# Tuning a nanobody against phenol hydroxylase

The starting design was a 119-residue nanobody that sat against a gammaproteobacterial phenol hydroxylase using all three CDR loops. Every structure and binding outcome here was computed, not measured.

Target sequence: MMVNSNVESDEPIKQAHFVHVTGILKNKFVEFDYSIGTPTLYVELVLPFKQFRQFCIKHDVEELTTEQQHEVELDKLKWRHGQLD

Starting nanobody: QVQLVESGGGLVQAGGSLRLSCAASGSIFSLDVMGWYRQAPGKQRELVATIFLLSLTDYADSVKGRFTISRDNAKNTVYLQMNSLKPEDTAVYYCRHEPILRARGGPYWGQGTQVTVSS

Structure prediction before any mutation:
């Protein structure tokens, strides 16, 4: 097996942090899904506006693309209907 | 690099309405803060309105109830609906884009559009 010791080297691969806003509560709070690396593996969070913005800056977040949103929605449907592929 | 171009300014009588548009040359993401600022001659540039996401808005006290900021991310455009205009609203209006991602730099400003309200 070849040892890969040179080009890609020593820095760990930084995973993307994803945010997808799902709602606004009481005109004060942002509901959102947060994931690292894998959009379908998310946690549901709620933060006030200012804290949500600070969270996004802190984690250098990305929004889900339209394609990623569809992937997440399809994954939800699989679990809701008991279908695993 | 995002470039911003404002339009819709002009001369209007007091009590009238104008709708300003700010078109971005690149993508505007819903997590980016968009805003309108204005500067009258001899005065400092002041905040008029900001919008975060589609519905999280903030306004200067002097324009609350008269101005409405909105955005259409599909068109990369931000709007300012200005109703019940007063002579003190006369200023150059600037669009501001503050990207959330550090790699996209910013904040960015447009060139401005003149609004003149006559009594």
């Amino acid at each position: 097996m070849m040892v890969n010791s040179n080009v890609e080297s020593d820095e760990p691969i930084k995973q993307a942090h994803f945010v997808h806003v799902t709602g606004i509560l009481k005109n004060k709070f942002v509901e959102f899904d947060y994931s690292i690396g894998t959009p379908t593996l998310y946690v549901e969070l709620v933060l006030p506006f200012k804290q949500f913005r600070q969270f996004c800056i802190k984690h250098d977040v990305e929004e889900l693309t339209t394609e990623q949103q569809h992937e997440v929605e399809l994954d939800k449907l699989k679990w809701r209907h008991g279908q695993l592929d | 690099q995002v470039q911003l171009v404002e339009s819709g300014g002009g001369l209007v009588q007091a009590g009238g309405s104008l709708r300003l548009s700010c078109a971005a040359s690149g993508s505007i993401f819903s997590l980016d803060v968009m805003g309108w600022y204005r500067q009258a001659p001899g005065k400092q540039r002041e905040l008029v309105a900001t919008i975060f996401l589609l519905s999280l808005t903030d306004y200067a006290d002097s324009v609350k109830g008269r101005f409405t900021i909105s955005r259409d991310n599909a068109k990369n455009t931000v709007y300012l609906q200005m109703n019940s205009l007063k002579p003190e609203d006369t200023a150059v209006y600037y669009c501001r884009h503050e990207p959330i991602l550090r790699a996209r730099g910013g904040p960015y400003w447009g060139q401005g559009t003149q609004v003149t309200v006559s009594s």

Residues are numbered sequentially along each chain, not by an antibody scheme. In CDR1, S30 and L31 hydrogen-bonded to target E63. In CDR2, L53 and L56 covered target V21, I24 and F49, while binder F52 met the target's own F52. CDR3 lay along a helix, with E98 salt-bridged to target R53 and I100 against target C56.

Each step made replacements in the incumbent, the best binder so far, which stayed in place unless outranked.

## The CDR1 and CDR3 flanks

Step 1 changed L to G at position 31 and L to V at position 101. The variant ranked below the incumbent for predicted binding and had no reliable pose. Glycine removed a side chain that had rested on target F52 and E63, a plausible cost, though L101, which had lain against target D60, was shortened too.

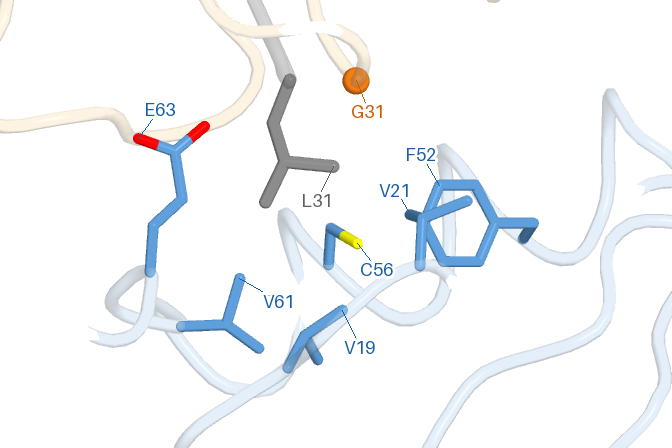
L to G at position 31 near target V19, F52 and E63, with the old side chain gray, the new one orange and the target blue. In every panel, a dashed line is a polar contact in that particular model; some don't hold up in repeat predictions, and the text doesn't count them.

Step 2 introduced F to S at position 29 and R to L at position 102, leaving predicted affinity about the same. S29 added a hydrogen bond to target E63, while position 102 traded its hydrogen bond with the backbone of target I57 for packing. These effects may have offset each other.

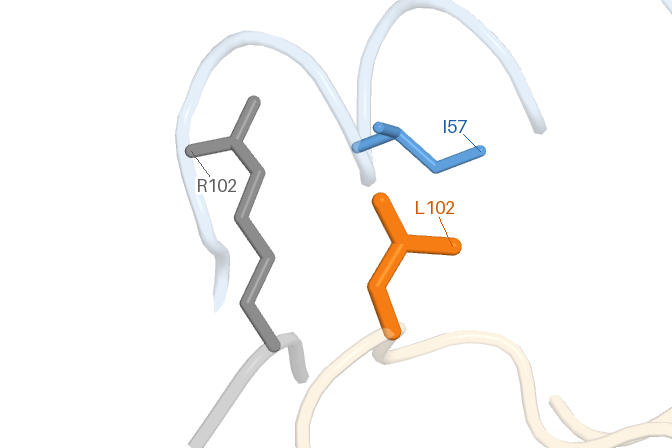
R to L at position 102, beside target I57.

Step 3 made F to Y at position 29 and L to A at position 101. The modelled hold was firmer, and this became the incumbent. Y29 still only grazed target E63, and A101 merely brushed target D60. However, R102 now packed and hydrogen-bonded with D60, and L31 reached target V19, although I100 left target R53. The smaller alanine may have let its neighbour settle.

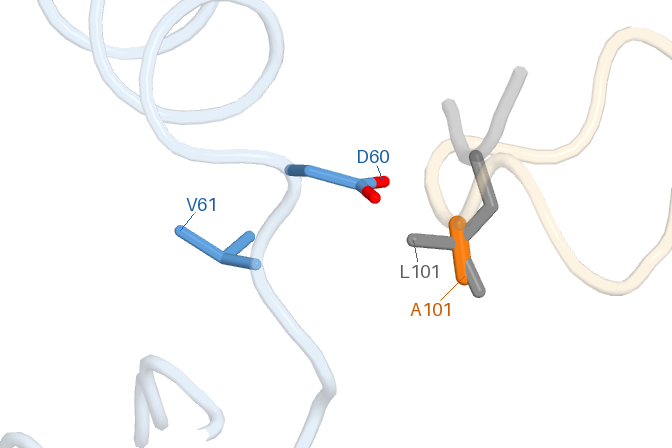
L to A at position 101, near target D60 and V61.

Step 4 changed L to I at position 56 and A to K at position 103. The predictions flagged an affinity gain, and both were carried forward. Position 56 stayed on target F49, while K103 formed a salt bridge with target E62 where alanine had made no lasting contact. That charge pairing seems the likelier contributor.

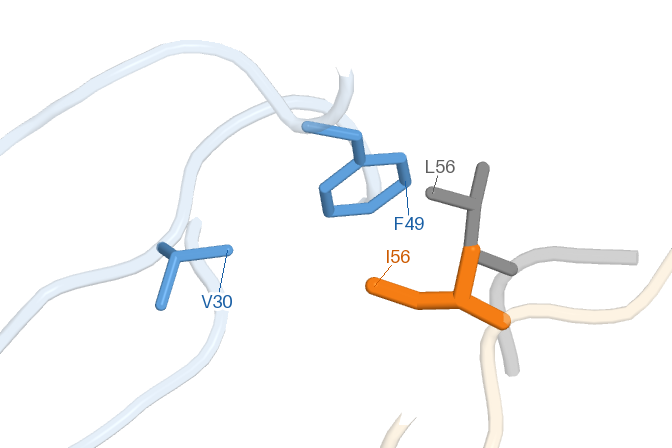
L to I at position 56, near target V30 and F49.

## The helix face and its neighbours

Step 5 introduced E to G at position 98 and I to E at position 100, which impaired predicted binding. The salt bridge to target R53 and the packing on target C56 both vanished. The pose shifted, and S30 lost its hydrogen bonds to target E63. The two CDR3 residues probably helped to position the whole binder.

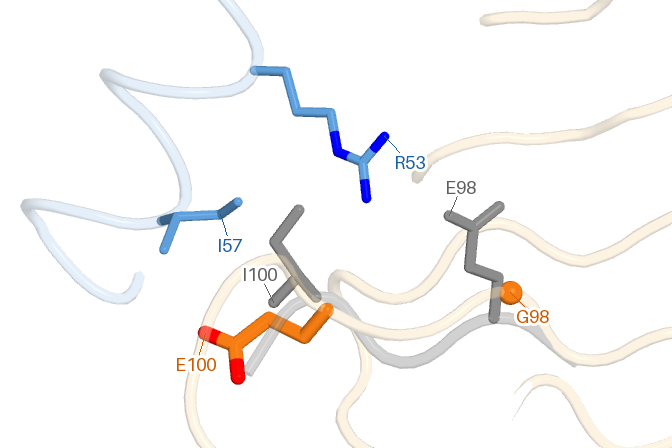
I to E at position 100 and E to G at position 98 near target R53 and I57, with the old binder overlaid on the new pose.

Step 6, F to D at position 52 with R to K at position 102, badly underperformed the incumbent in the predictions. No dependable pose emerged. Lysine kept the charge that had paired with target D60, but aspartate replaced a ring packed against target F52 and R53. Burying a carboxylate there was probably the greater problem.

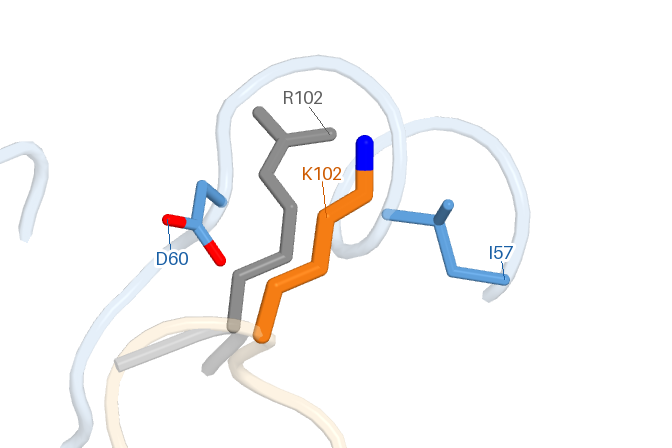
R to K at position 102, near target I57 and D60.

Step 7 changed I to L at position 56 and I to V at position 100, and ranked lower for predicted binding. L56 still met target F49, and V100 touched target R53 as well as C56. These contacts do not explain the drop.

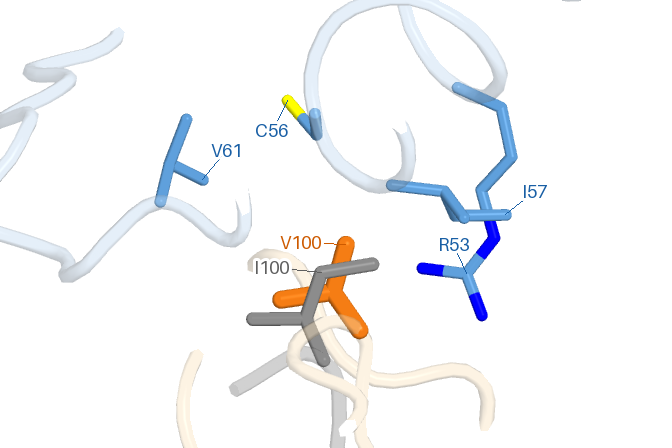
I to V at position 100, near target R53, C56 and I57.

Step 8 introduced I to W at position 56 and R to H at position 102, roughly preserving computed affinity. Tryptophan stayed on target F49. H102 lost the salt bridge and packing with target D60 but kept the backbone hydrogen bond, so the bridge was either dispensable or compensated for.

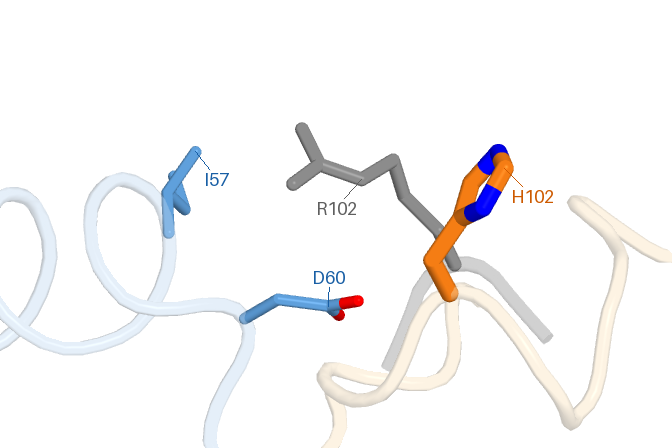
R to H at position 102, near target I57 and D60.

## The hydrophobic patch and the CDR1 edge

Step 9 made Y to F at position 29 and L to I at position 53, and the modelled hold was looser. F29 still lay on target E63, and I53 added target V21 and F52 to its contact with target V30. K103 lost its packing on target E62, but the contacts offer no clear cause.

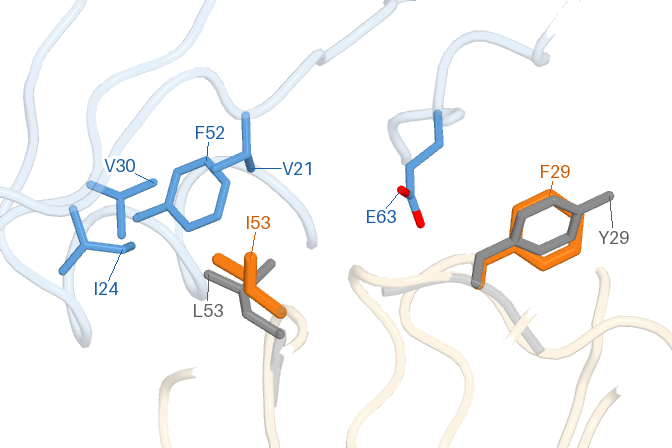
L to I at position 53 and Y to F at position 29, with target V21, V30, F52 and E63.

Step 10 paired F to D at position 52 with A to K at position 101. The predictions flagged a large affinity loss, with no trustworthy pose. A lysine near target D60 might have suited the local charge, but this repeat of step 6's result pointed to the shared loss of the aromatic ring.

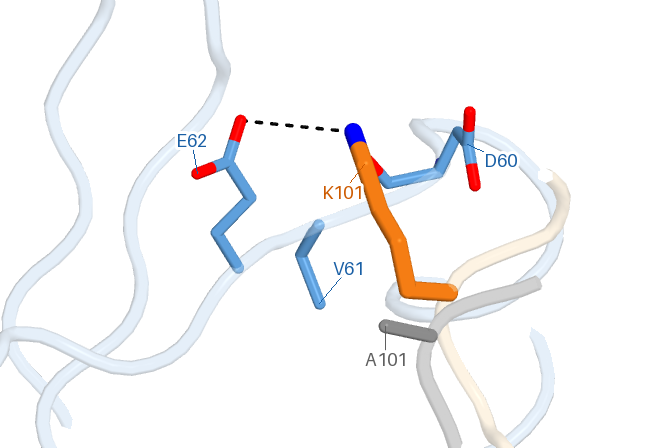
A to K at position 101, near target D60, V61 and E62.

Step 11 brought S to N at position 30, L to M at position 53, L to E at position 54 and I to L at position 56. Together they improved predicted binding and became the incumbent. M53 lay on target V21 and I24, L56 added target I24 and K28, and binder F52 gained target V21, I24 and V30. N30 kept only the backbone hydrogen bond to target E63, and E54 made no stable contact. Fuller hydrophobic burial apparently outweighed losing K103's salt bridge, though no single replacement can be credited.

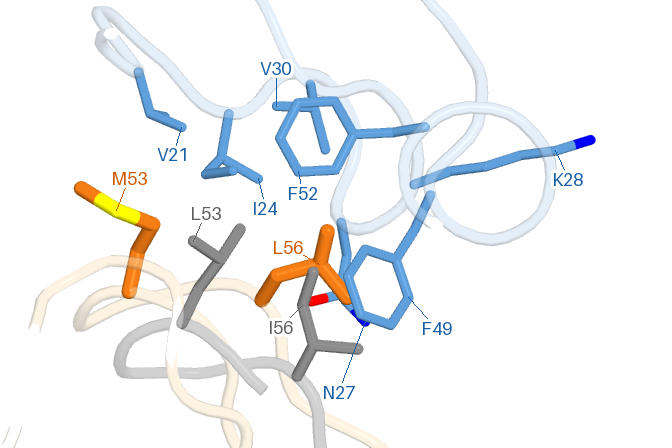
I to L at position 56 and L to M at position 53, with target V21, I24, K28 and F49.

Step 12, L to F at position 31 with T to D at position 57, underperformed the incumbent in the predictions. F31 spread onto target V21, V61 and E62, but D57 lost the backbone hydrogen bond to target N27. Binder F52, M53 and L56 each shed some packing, so the gain in CDR1 may have come at CDR2's expense.

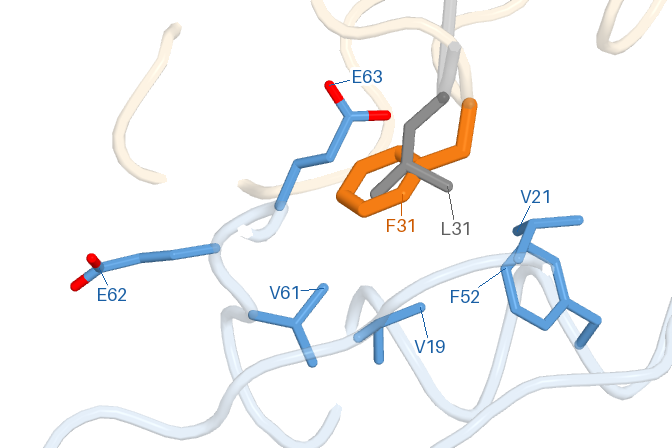
L to F at position 31, among target V19, V21, F52 and E63.

Step 13 changed N to S at position 30 and L to I at position 31, and ranked about level for predicted binding. Serine restored the extra hydrogen bond to target E63, and I31 met target V21 instead of V19. CDR2 shed the same packing as in step 12, perhaps cancelling any benefit.

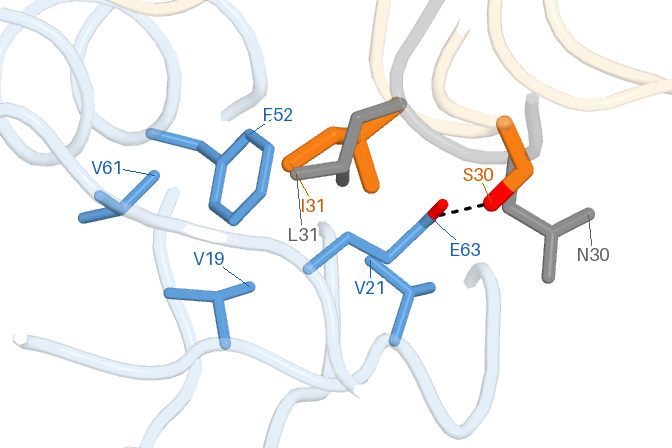
L to I at position 31 and N to S at position 30, near target V19, V21 and E63.

Step 14 introduced Y to N at position 29, F to V at position 52, M to I at position 53 and L to M at position 56. Predicted affinity fell sharply, and the pose was unresolved. Valine is hydrophobic but probably too small to replace a ring spanning target V21, I24, V30, F49 and F52, though the other replacements may have contributed.

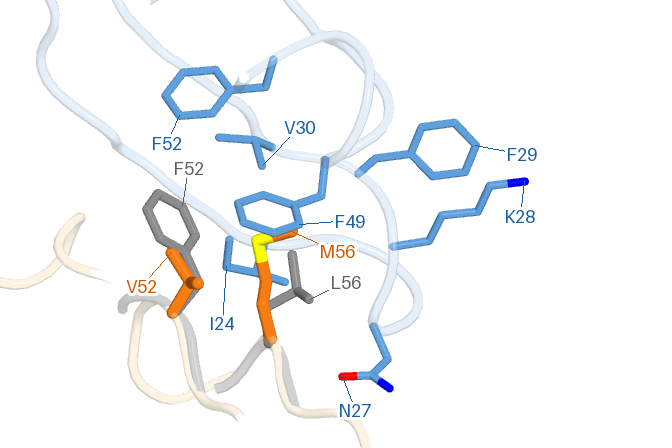
L to M at position 56 and F to V at position 52, overlaid on the earlier pose with target I24, V30, F49 and F52.

## Around R53 and the rim of the site

Step 15 made T to F at position 57 and I to L at position 100. The modelled hold was firmer, and both were kept. F57 preserved the hydrogen bond to target N27, which used the backbone. L100 added target F52 to its contacts with R53 and C56, suggesting that leucine's more distant branch fitted the helix better.

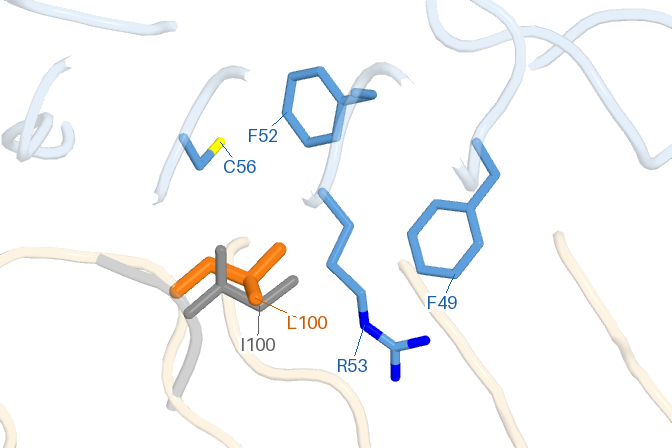
I to L at position 100, near target F49, F52, R53 and C56.

Step 16 changed E to D at position 98 and P to V at position 107, and the predictions flagged little change in affinity. The shorter acid still formed the salt bridge with target R53, and position 107 remained off the interface.

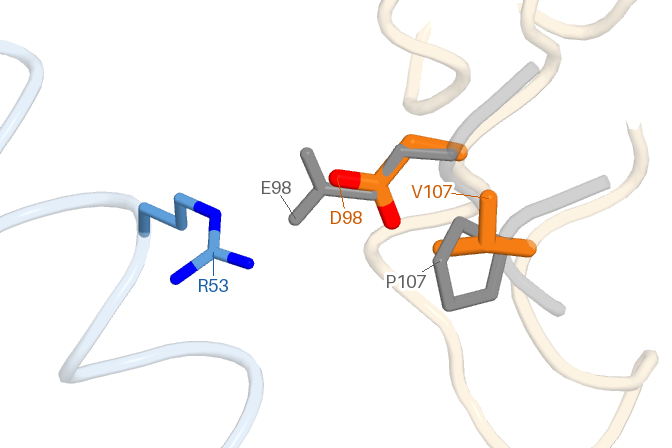
E to D at position 98 and P to V at position 107, with target R53.

Step 17 introduced Y to F at position 29, N to G at position 30, L to M at position 31 and F to Y at position 57, impairing predicted binding. Y57 kept the bond to target N27, but G30 lost its backbone hydrogen bond to target E63, and M31 left target F52. Binder D32 also came near the like-charged E63. A loosened CDR1 may explain the decline.

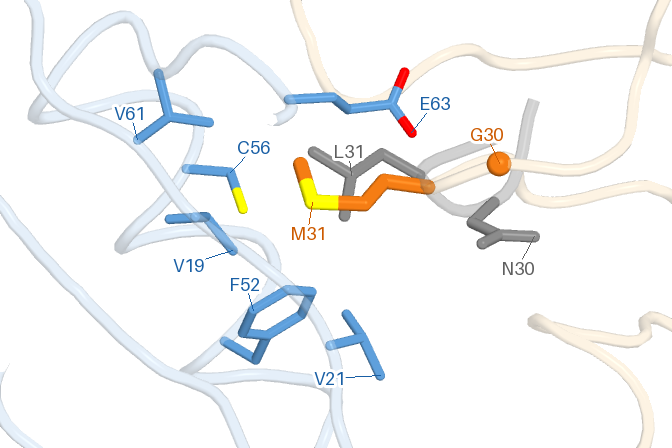
L to M at position 31 and N to G at position 30, near target V19, F52 and E63.

Step 18 combined Y to H at position 29, L to N at position 31, E to W at position 98 and L to Y at position 100. It fell far short of the incumbent in the predictions and gave no credible pose. Losing the acid facing target R53 and both well-packed leucines offered several possible causes.

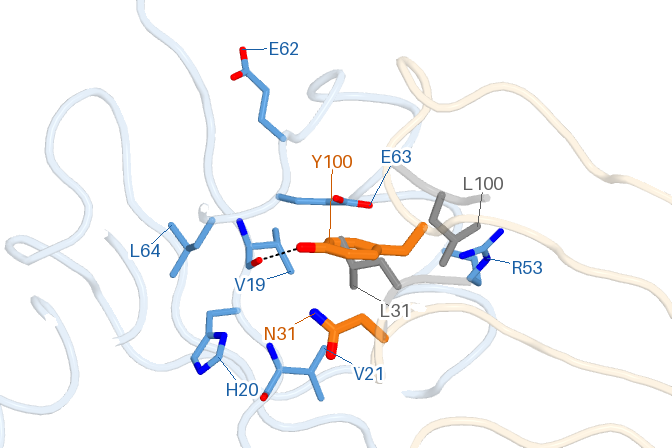
L to Y at position 100 and L to N at position 31, with target V19, R53 and E63.

Step 19 changed L to V at position 31, L to F at position 56, L to T at position 100 and A to L at position 101. It ranked far lower for predicted binding, again without a reliable pose. Shortening 31 and 100 may have weakened packing on target F52 from both loops, though the bulkier replacements cannot be excluded.

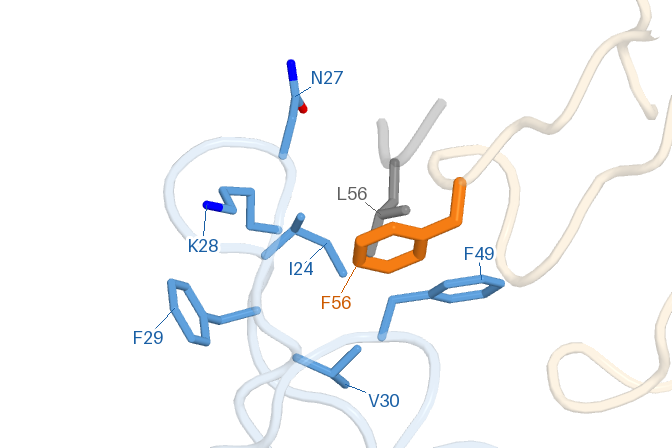
L to F at position 56, near target I24, K28 and F49.

## What the target wants

The best design came from step 15 and carried the changes from steps 3, 4 and 11. It ranked far above the start for predicted binding, with a confidently modelled interface.

Final nanobody: QVQLVESGGGLVQAGGSLRLSCAASGSIYNLDVMGWYRQAPGKQRELVATIFMESLFDYADSVKGRFTISRDNAKNTVYLQMNSLKPEDTAVYYCRHEPLARKRGGPYWGQGTQVTVSS

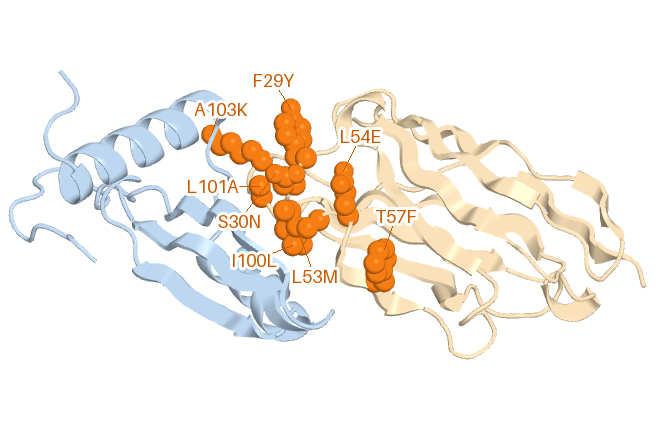
The final complex, with the target pale blue, the binder pale orange and side chains that differ from the start as orange spheres.

The predictions favor a hydrophobic centre: binder F52, supported by M53 and L56, covering target V21, I24, V30, F49 and F52. They also favor leucine at binder positions 31 and 100, both reaching target F52, with isoleucine tolerated at 31.

Around that centre, they favor an acid at binder position 98 for target R53, and backbone hydrogen bonds from 30 and 31 to target E63 and from 57 to target N27. A small residue at 101 accompanied R102, which ultimately paired with target D60 and E62, although 102 tolerated other side chains.

They argue against losing the ring at binder position 52, putting small or polar residues at 31 and 100, or removing the acid at 98. Because replacements always came in groups, these preferences are inferences, and extra contacts alone did not ensure better predicted binding.